The target was an RsmG family class I SAM-dependent methyltransferase from Neosynechococcus sphagnicola, possibly a single domain of the full protein. The site comprised a set of β-strands and their neighbouring loops, and the binder was a 117-residue nanobody.

Target sequence: MARLQHLQTTLQLKNLRPLVGRSEQVGQLPPHRGAYDLALVRAVGTASVCVEYALPLLRERGVAILYRGQWTGEDTTALAPVVEQLGGRITAIEAIVTPISQSIRHYVSLEKQRSTPADFPRAVGIPAKYPL

Starting nanobody: QVQLQESGGGLVQAGGSLRLSCKASGIAVNLFVMTWYRQAPGKERELVALITLPGLTDTVDSVKGRFTISRDNVQNTVYLEMNNLKPEDTAVYYCNALDMFDDVEYWGQGTQVTVSS

Modelled complex:
Amino acid sequence: MARLQHLQTTLQLKNLRPLVGRSEQVGQLPPHRGAYDLALVRAVGTASVCVEYALPLLRERGVAILYRGQWTGEDTTALAPVVEQLGGRITAIEAIVTPISQSIRHYVSLEKQRSTPADFPRAVGIPAKYPL
Amino acid sequence: QVQLQESGGGLVQAGGSLRLSCKASGIAVNLFVMTWYRQAPGKERELVALITLPGLTDTVDSVKGRFTISRDNVQNTVYLEMNNLKPEDTAVYYCNALDMFDDVEYWGQGTQVTVSS
Repeated sequence: MARLQHLQTTLQLKNLRPLVGRSEQVGQLPPHRGAYDLALVRAVGTASVCVEYALPLLRERGVAILYRGQWTGEDTTALAPVVEQLGGRITAIEAIVTPISQSIRHYVSLEKQRSTPADFPRAVGIPAKYPL
Repeated sequence: QVQLQESGGGLVQAGGSLRLSCKASGIAVNLFVMTWYRQAPGKERELVALITLPGLTDTVDSVKGRFTISRDNVQNTVYLEMNNLKPEDTAVYYCNALDMFDDVEYWGQGTQVTVSS
């Protein structure tokens, strides 16, 4: 359960406040919940866990961008209901080939459309153990 | 070898405009989160504006409506258009490139912007 430092480094929250704490706890705190325009999320764990960490932090019309490696139509089908449950919508999935490494990578864009239900993010450790 | 070279700084009167440029070599700017930071004397370095891989931009509230970030993938350059400059905008401005996939970060050397009253 080495999740606190990992989660802090995988969320690049673009306002001037440093975040200290677990993503699950921070997402329930009034100064942070619903407070951010943009969340940039590195791939750590499943996509549904990343969404559960990011969407509660966003204000309406805020955007999360998930930085993933491989991505398939099945991944989209699995993620879409989770994003909807958390108040968001998948708005784009883009494949990129880097010119030097020639790696195929993907980013997934989400938009917050309504408040995330108050139960989310769930208690520390629960999202990783029981992904939505 | 990756290099980020800022230019376009200088002395300007309050209410004036400047355009900063960040020319990159060794990376393609459209594959990184490109960010302008600034640092005034005695203060912490702070985010000013960023542009993401898909081209979505964001700016901090203190410069919203006055500063605009953009990029030119052909010239491999990121810009910061600064309008209606105020003395509190005086700082060294830094270009930053972040690879969100591999968590690799590059910094330029900075360019001084001085806004006089």

All structures and binding outcomes were computational estimates, and none was measured. Residues were numbered sequentially along each chain, not by an antibody scheme. Every substitution was in the nanobody, and each mutant was built on and compared with the best design so far, termed the baseline.

Mutant 1 combined L to R at position 53 and D to Y at 58 in CDR2 with M to F at 100 and F to Y at 101 in CDR3. The predicted consequence for complex formation was a large loss. No reliable pose emerged. Binder L53, M100 and F101 had all packed against target Y67, so disturbing this cluster, partly with a charged residue, may have been costly.

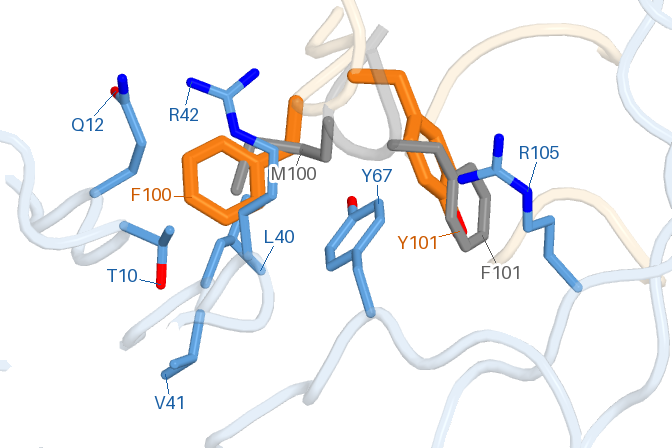
Binder substitutions F to Y at 101 and M to F at 100 near target L40, R42, Y67 and R105, with old side chains gray, new ones orange and target residues blue. Each close-up shows one of several predicted models, with close polar atoms joined by dashes; the description keeps to bonds found in a majority of the models.

Binding was next examined for mutant 2, with L to F at position 31 in CDR1 and L to Q at 50 in CDR2, and the predicted result was a loss. F31 kept contact with target I96 and P99 and added T98. Polar Q50, however, only grazed target L38, where leucine had packed, which may have outweighed the broader CDR1 contact.

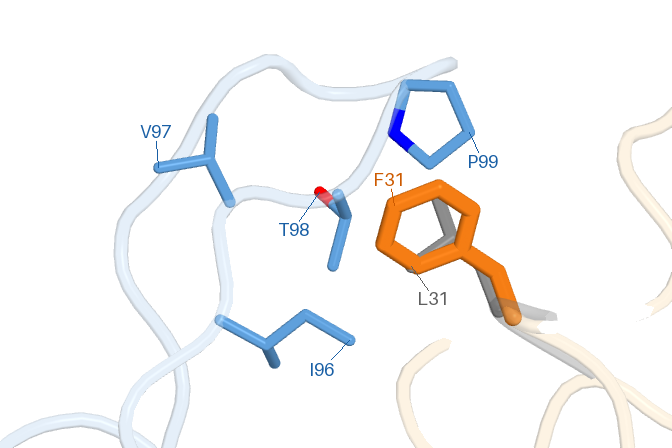
L to F at binder position 31, beside target I96, T98 and P99.

With F to L at position 101 and D to M at 103 in CDR3, mutant 3 was expected to bind more weakly. L101 kept the backbone hydrogen bond to target R42 but no longer reached H106. Neutral M103 still lay against target R42 but could not form the aspartate's salt bridge. Either loss could have contributed.

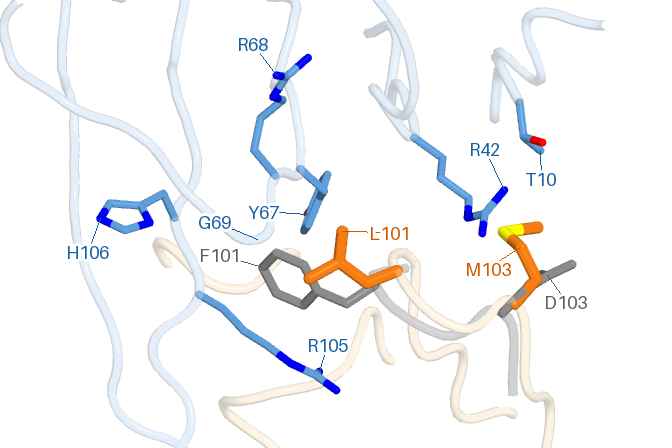
F to L at binder position 101 and D to M at 103, near target R42, Y67, R105 and H106.

Per the model, mutant 4, carrying L to Y at position 31 and L to S at 98 in CDR3, probably enhanced recognition of the target. Like phenylalanine earlier, Y31 spanned target I96, T98 and P99, suggesting that a ring covered this patch better than leucine. S98 gave up the contact with target Q12, and binder L53 left target Y67. Although their effects were not separated, both substitutions entered the baseline.

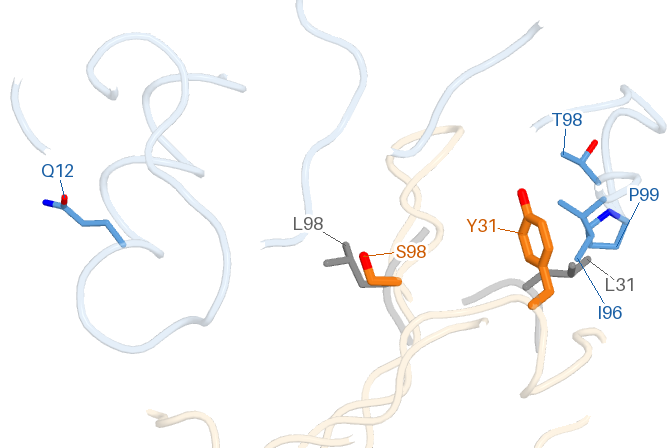
L to Y at binder position 31 and L to S at 98, with target Q12, I96, T98 and P99.

Mutant 5 brought together V to I at position 33 in CDR1, L to P at 50, T to I at 52 in CDR2 and Y to R at 106 in CDR3. The computed consequence was a large loss of binding. I33 and P50 made only glancing contact with target L40 and L38, respectively, while I52 moved from target I65 onto those leucines. R106 had no persistent contact. Looser hydrophobic packing was a likely cause, and proline may also have strained the backbone.

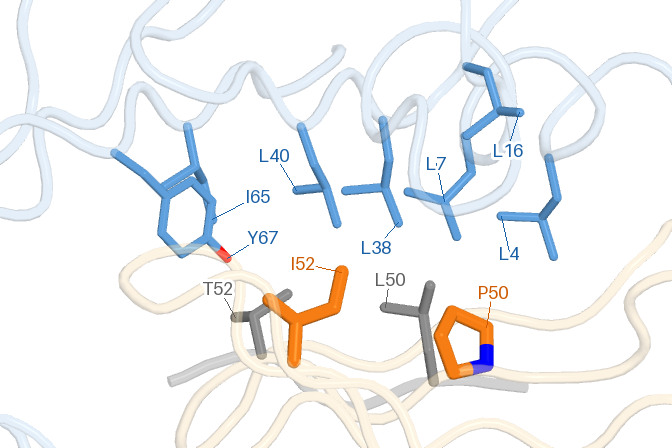
T to I at binder position 52 and L to P at 50, near target L38, L40 and I65.

For mutant 6, with L to W at position 50, D to E at 58, F to L at 101 and Y to S at 106, the predicted result was binding far below the baseline. The complex could not be modelled with confidence. Tryptophan may have been too bulky beside target L38, glutamate preserved the negative charge near target D37, and leucine removed a ring that had contacted target Y67, I96, R105 and H106.

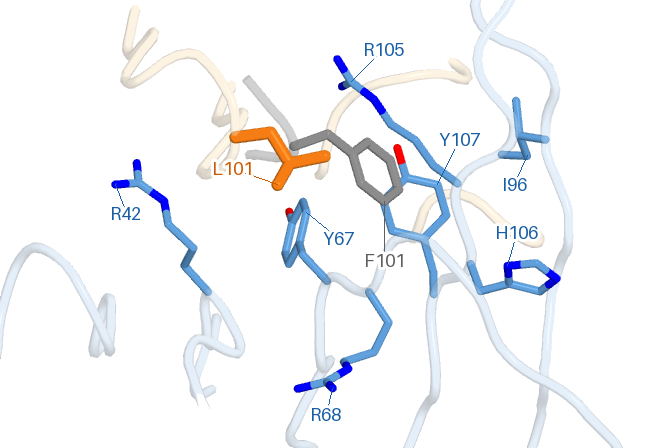
F to L at binder position 101, among target Y67, I96, R105 and H106.

With L to I at position 53 and M to L at 100, mutant 7 was expected to have reduced binding. I53 kept target Y107 but lost I96, perhaps because branching near the backbone limited its reach. L100 still packed against target L40 and Y67 and hydrogen-bonded to R42 through the backbone. The nanobody shifted, and a new salt bridge from binder D61 to target K14 apparently did not compensate.

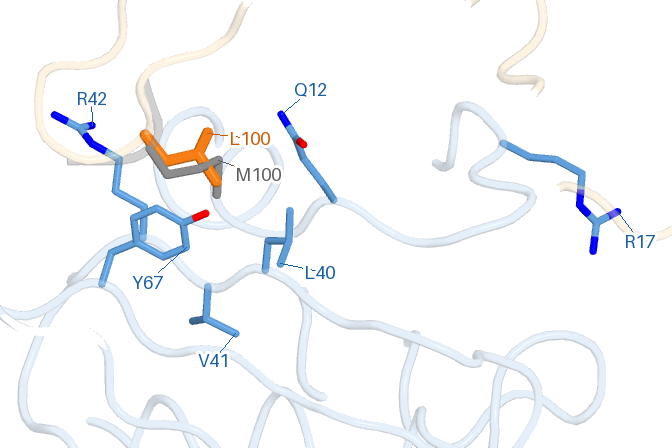
M to L at binder position 100, near target L40, R42 and Y67.

Per the model, mutant 8, with A to S at position 28, Y to L at 31, L to I at 53 and M to L at 100, probably impaired recognition. S28, like alanine, made no lasting contact, and L31 lost target T98. The pose shifted again, with L100 on target L40 and Y67. This time I53 retained target I96, so that contact alone could not explain both isoleucine mutants.

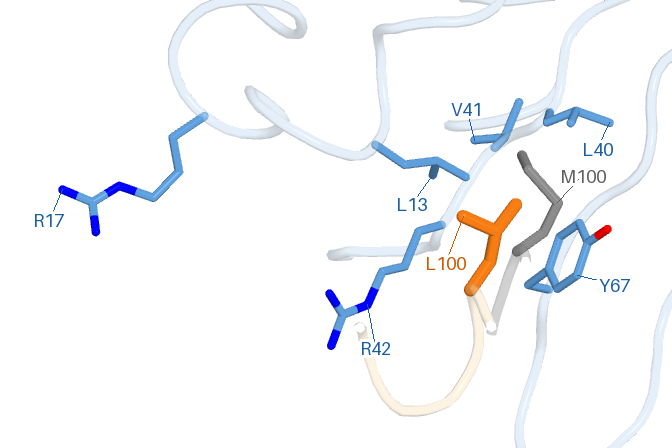
M to L at binder position 100, with target R17, L40, R42 and Y67.

Mutant 9 carried T to V at position 52, P to L at 54 and L to D at 56, all in CDR2, plus F to L at 101. The predicted consequence was a large loss, with no dependable pose. Aspartate introduced charge where leucine had met nonpolar target V63, and the ring at binder position 101 was again absent. Both were plausible causes, but neither was isolated.

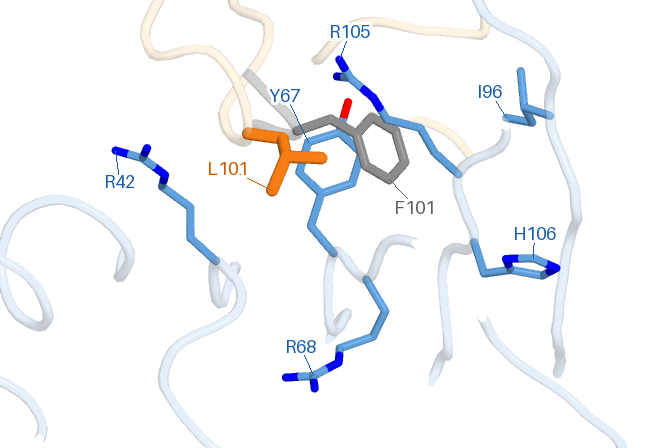
F to L at binder position 101, with target R42, Y67, I96 and H106.

Binding was then assessed for mutant 10, with Y to M at position 31, L to K at 53, P to A at 54 and D to Y at 102 in CDR3, and the computed result was a large loss. The model settled on no clear pose. Tyrosine could not preserve the salt bridge from binder D102 to target R105, and lysine placed charge where leucine had packed against target I96 and Y107.

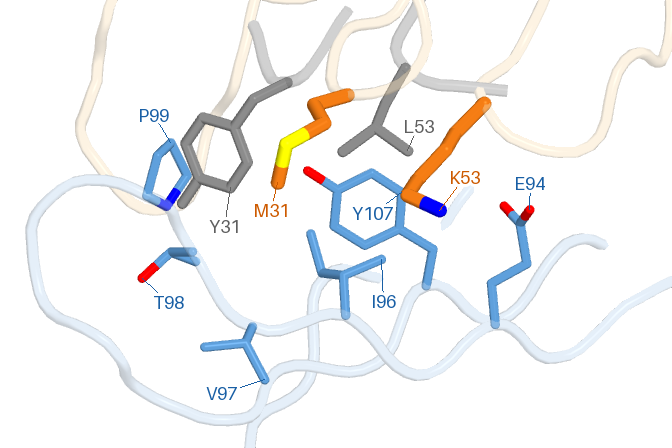
L to K at binder position 53 and Y to M at 31, near target E94, I96, P99 and Y107.

With L to I at position 50 and P to T at 54, mutant 11 was expected to maintain binding. I50 kept target L38 and added K14, while T54 kept target Y107 but lost I65. Binder L53 traded target I96 for Y67. These exchanges seemed to balance, and the baseline was retained.

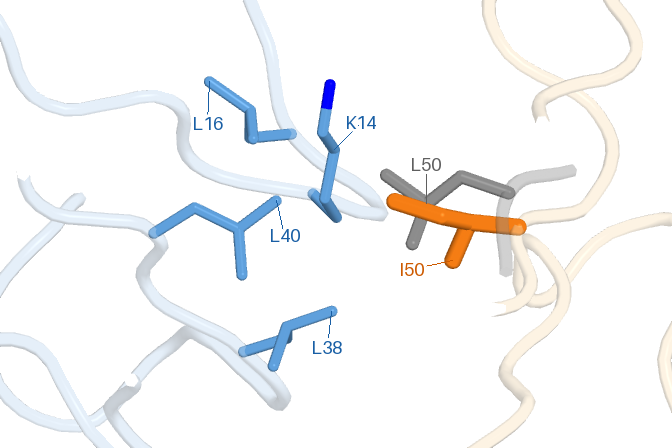
L to I at binder position 50, beside target K14, L38 and L40.

Per the model, mutant 12, with L to V at position 53, D to N at 102, D to Y at 103 and Y to W at 106, probably weakened recognition. Both aspartate salt bridges disappeared: N102 only brushed target R105, and Y103 offered target R42 packing and a hydrogen bond. V53 lost target I96, and W106 made no stable contact. In the shifted pose binder D99 paired with target R105, apparently an insufficient replacement.

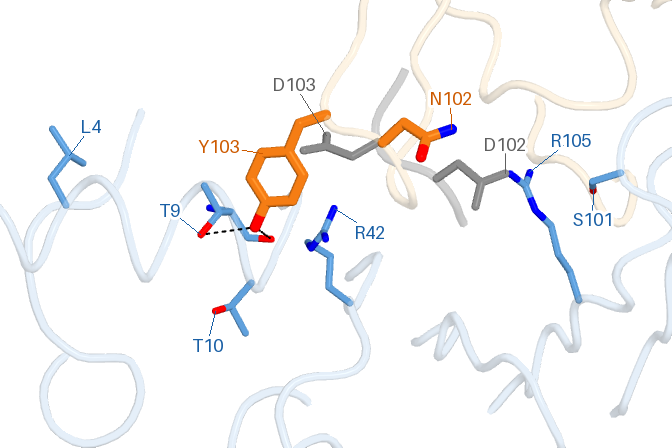
D to Y at binder position 103 and D to N at 102, near target R42, S101 and R105.

Mutant 13 combined Y to G at position 31, L to E at 50, L to Y at 56 and M to F at 100. The predicted consequence was a large loss, and no trustworthy pose was obtained. Glycine removed the side chain covering target I96, T98 and P99, and glutamate put charge where leucine had met target L38. As in mutant 1, F100 may have fitted poorly near target L40 and Y67.

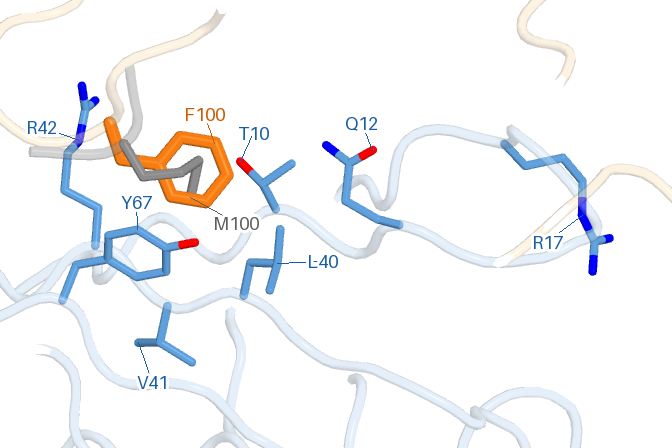
M to F at binder position 100, near target L40, R42 and Y67.

For mutant 14, with T to V at position 52, L to F at 53, M to L at 100 and V to F at 104 in CDR3, the predicted result was a gain over the baseline. V52 added target L40 to I65, F53 packed against target E94 and Y107, and F104 reached target I100 from a previously unengaged position. L100 kept the methionine's partners and added a backbone hydrogen bond to target R42. The pose shifted, and binder P54 disengaged. V52 and L100 had appeared in poorer mutants, so the combination probably mattered. All four substitutions were carried forward.

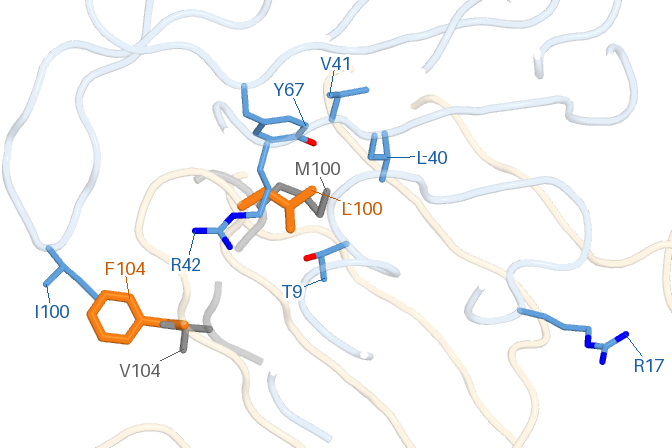
M to L at binder position 100 and V to F at 104, with target L40, R42, Y67 and I100.

With P to N at position 54, T to Y at 57, D to A at 58 and S to T at 98, mutant 15 was expected to show enhanced binding. A58 removed a negative charge next to target D37 and packed against target L38, making relief of repulsion a plausible explanation. N54 only skimmed target I65, and Y57 and T98 made no sustained contact. As the pose shifted, binder F53 took over target I65 from V52. This mutant became the baseline.

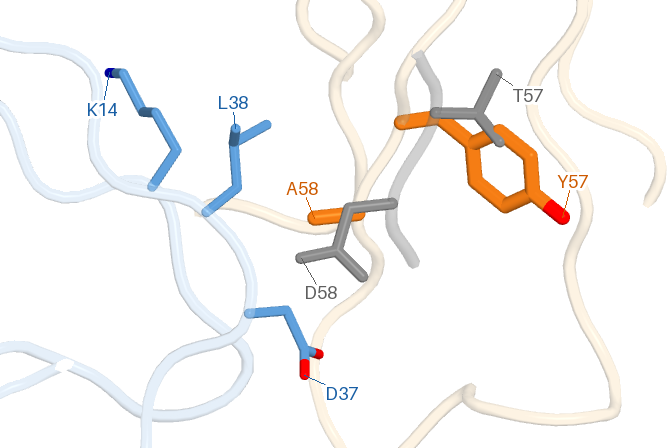
D to A at binder position 58 and T to Y at 57, near target K14, D37 and L38.

Per the model, mutant 16, with Y to L at position 31, A to G at 58, T to L at 98 and E to D at 105, probably impaired recognition. L31 retained only target P99, and G58 lacked the methyl group that had touched target L38. Binder L98 and D105, like their predecessors, stayed clear of the target. The pose moved, and binder D102 lost a hydrogen bond to target T98. Reduced packing was the simplest explanation.

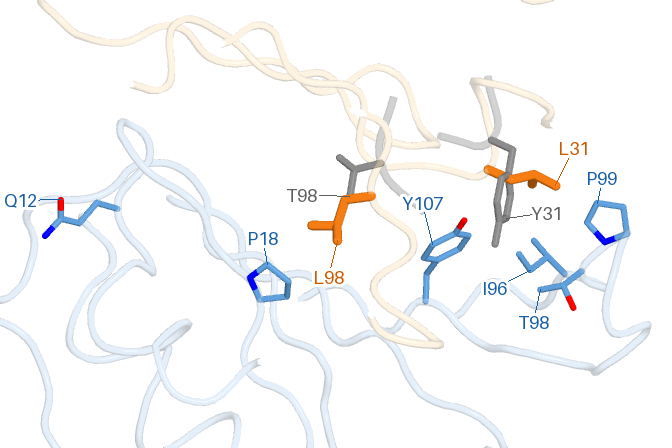
Y to L at binder position 31 and T to L at 98, with target Q12, I96, T98 and P99.

Mutant 17 carried V to F at position 52 and L to W at 100, and the predicted consequence was a large loss of binding. Both rings contacted target L40, and W100 also engaged target R42 and Y67. However, the nanobody shifted, separating binder Y31, V33 and F53 from target T98, L40 and E94, respectively. The added bulk probably displaced the surrounding contacts.

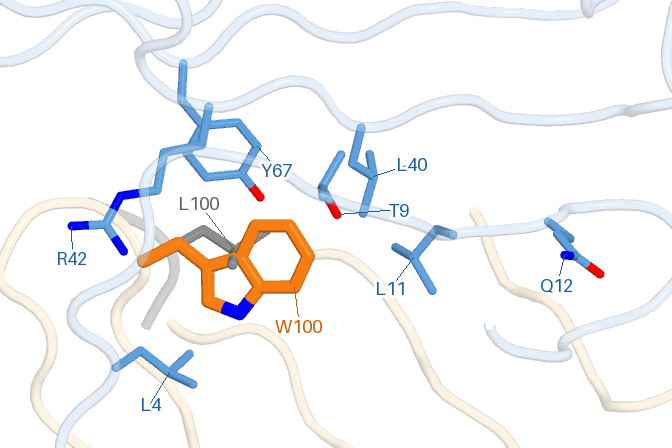
L to W at binder position 100, near target L40, R42 and Y67.

Mutant 15 was therefore the best design overall. It had a confidently modelled interface and was predicted to bind far better than the starting nanobody.

Final sequence: QVQLQESGGGLVQAGGSLRLSCKASGIAVNYFVMTWYRQAPGKERELVALIVFNGLYATVDSVKGRFTISRDNVQNTVYLEMNNLKPEDTAVYYCNATDLFDDFEYWGQGTQVTVSS

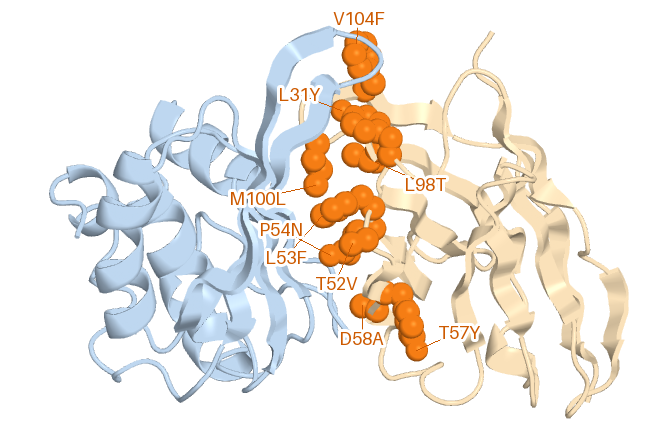
The whole final complex, with the target pale blue, the binder pale orange and side chains that differ from the start as orange spheres.

Because substitutions were always combined, the preferences at individual positions remained inferences. The predictions favored small to medium aliphatic side chains at binder positions 33, 50, 52, 56 and 100, over the nonpolar surface around target L38, L40, V63 and Y67. They favored aromatic rings elsewhere: binder Y31 on target I96, T98 and P99, F53 on target I65, E94 and Y107, F101 among target Y67, R105, H106 and Y107, and F104 on target I100. Charge complementarity completed the modelled interface, with binder D102 and D103 paired to target R105 and R42, framework K64 paired to target D37, and a small, neutral alanine at binder position 58.

The predictions disfavored mutants with large rings at binder positions 50, 52 or 100, charge at 50, 53 or 56, or isoleucine or valine at 53. They also argued against keeping an acid near target D37, replacing the aspartates at binder positions 102 and 103, or trimming the rings at 31 and 101.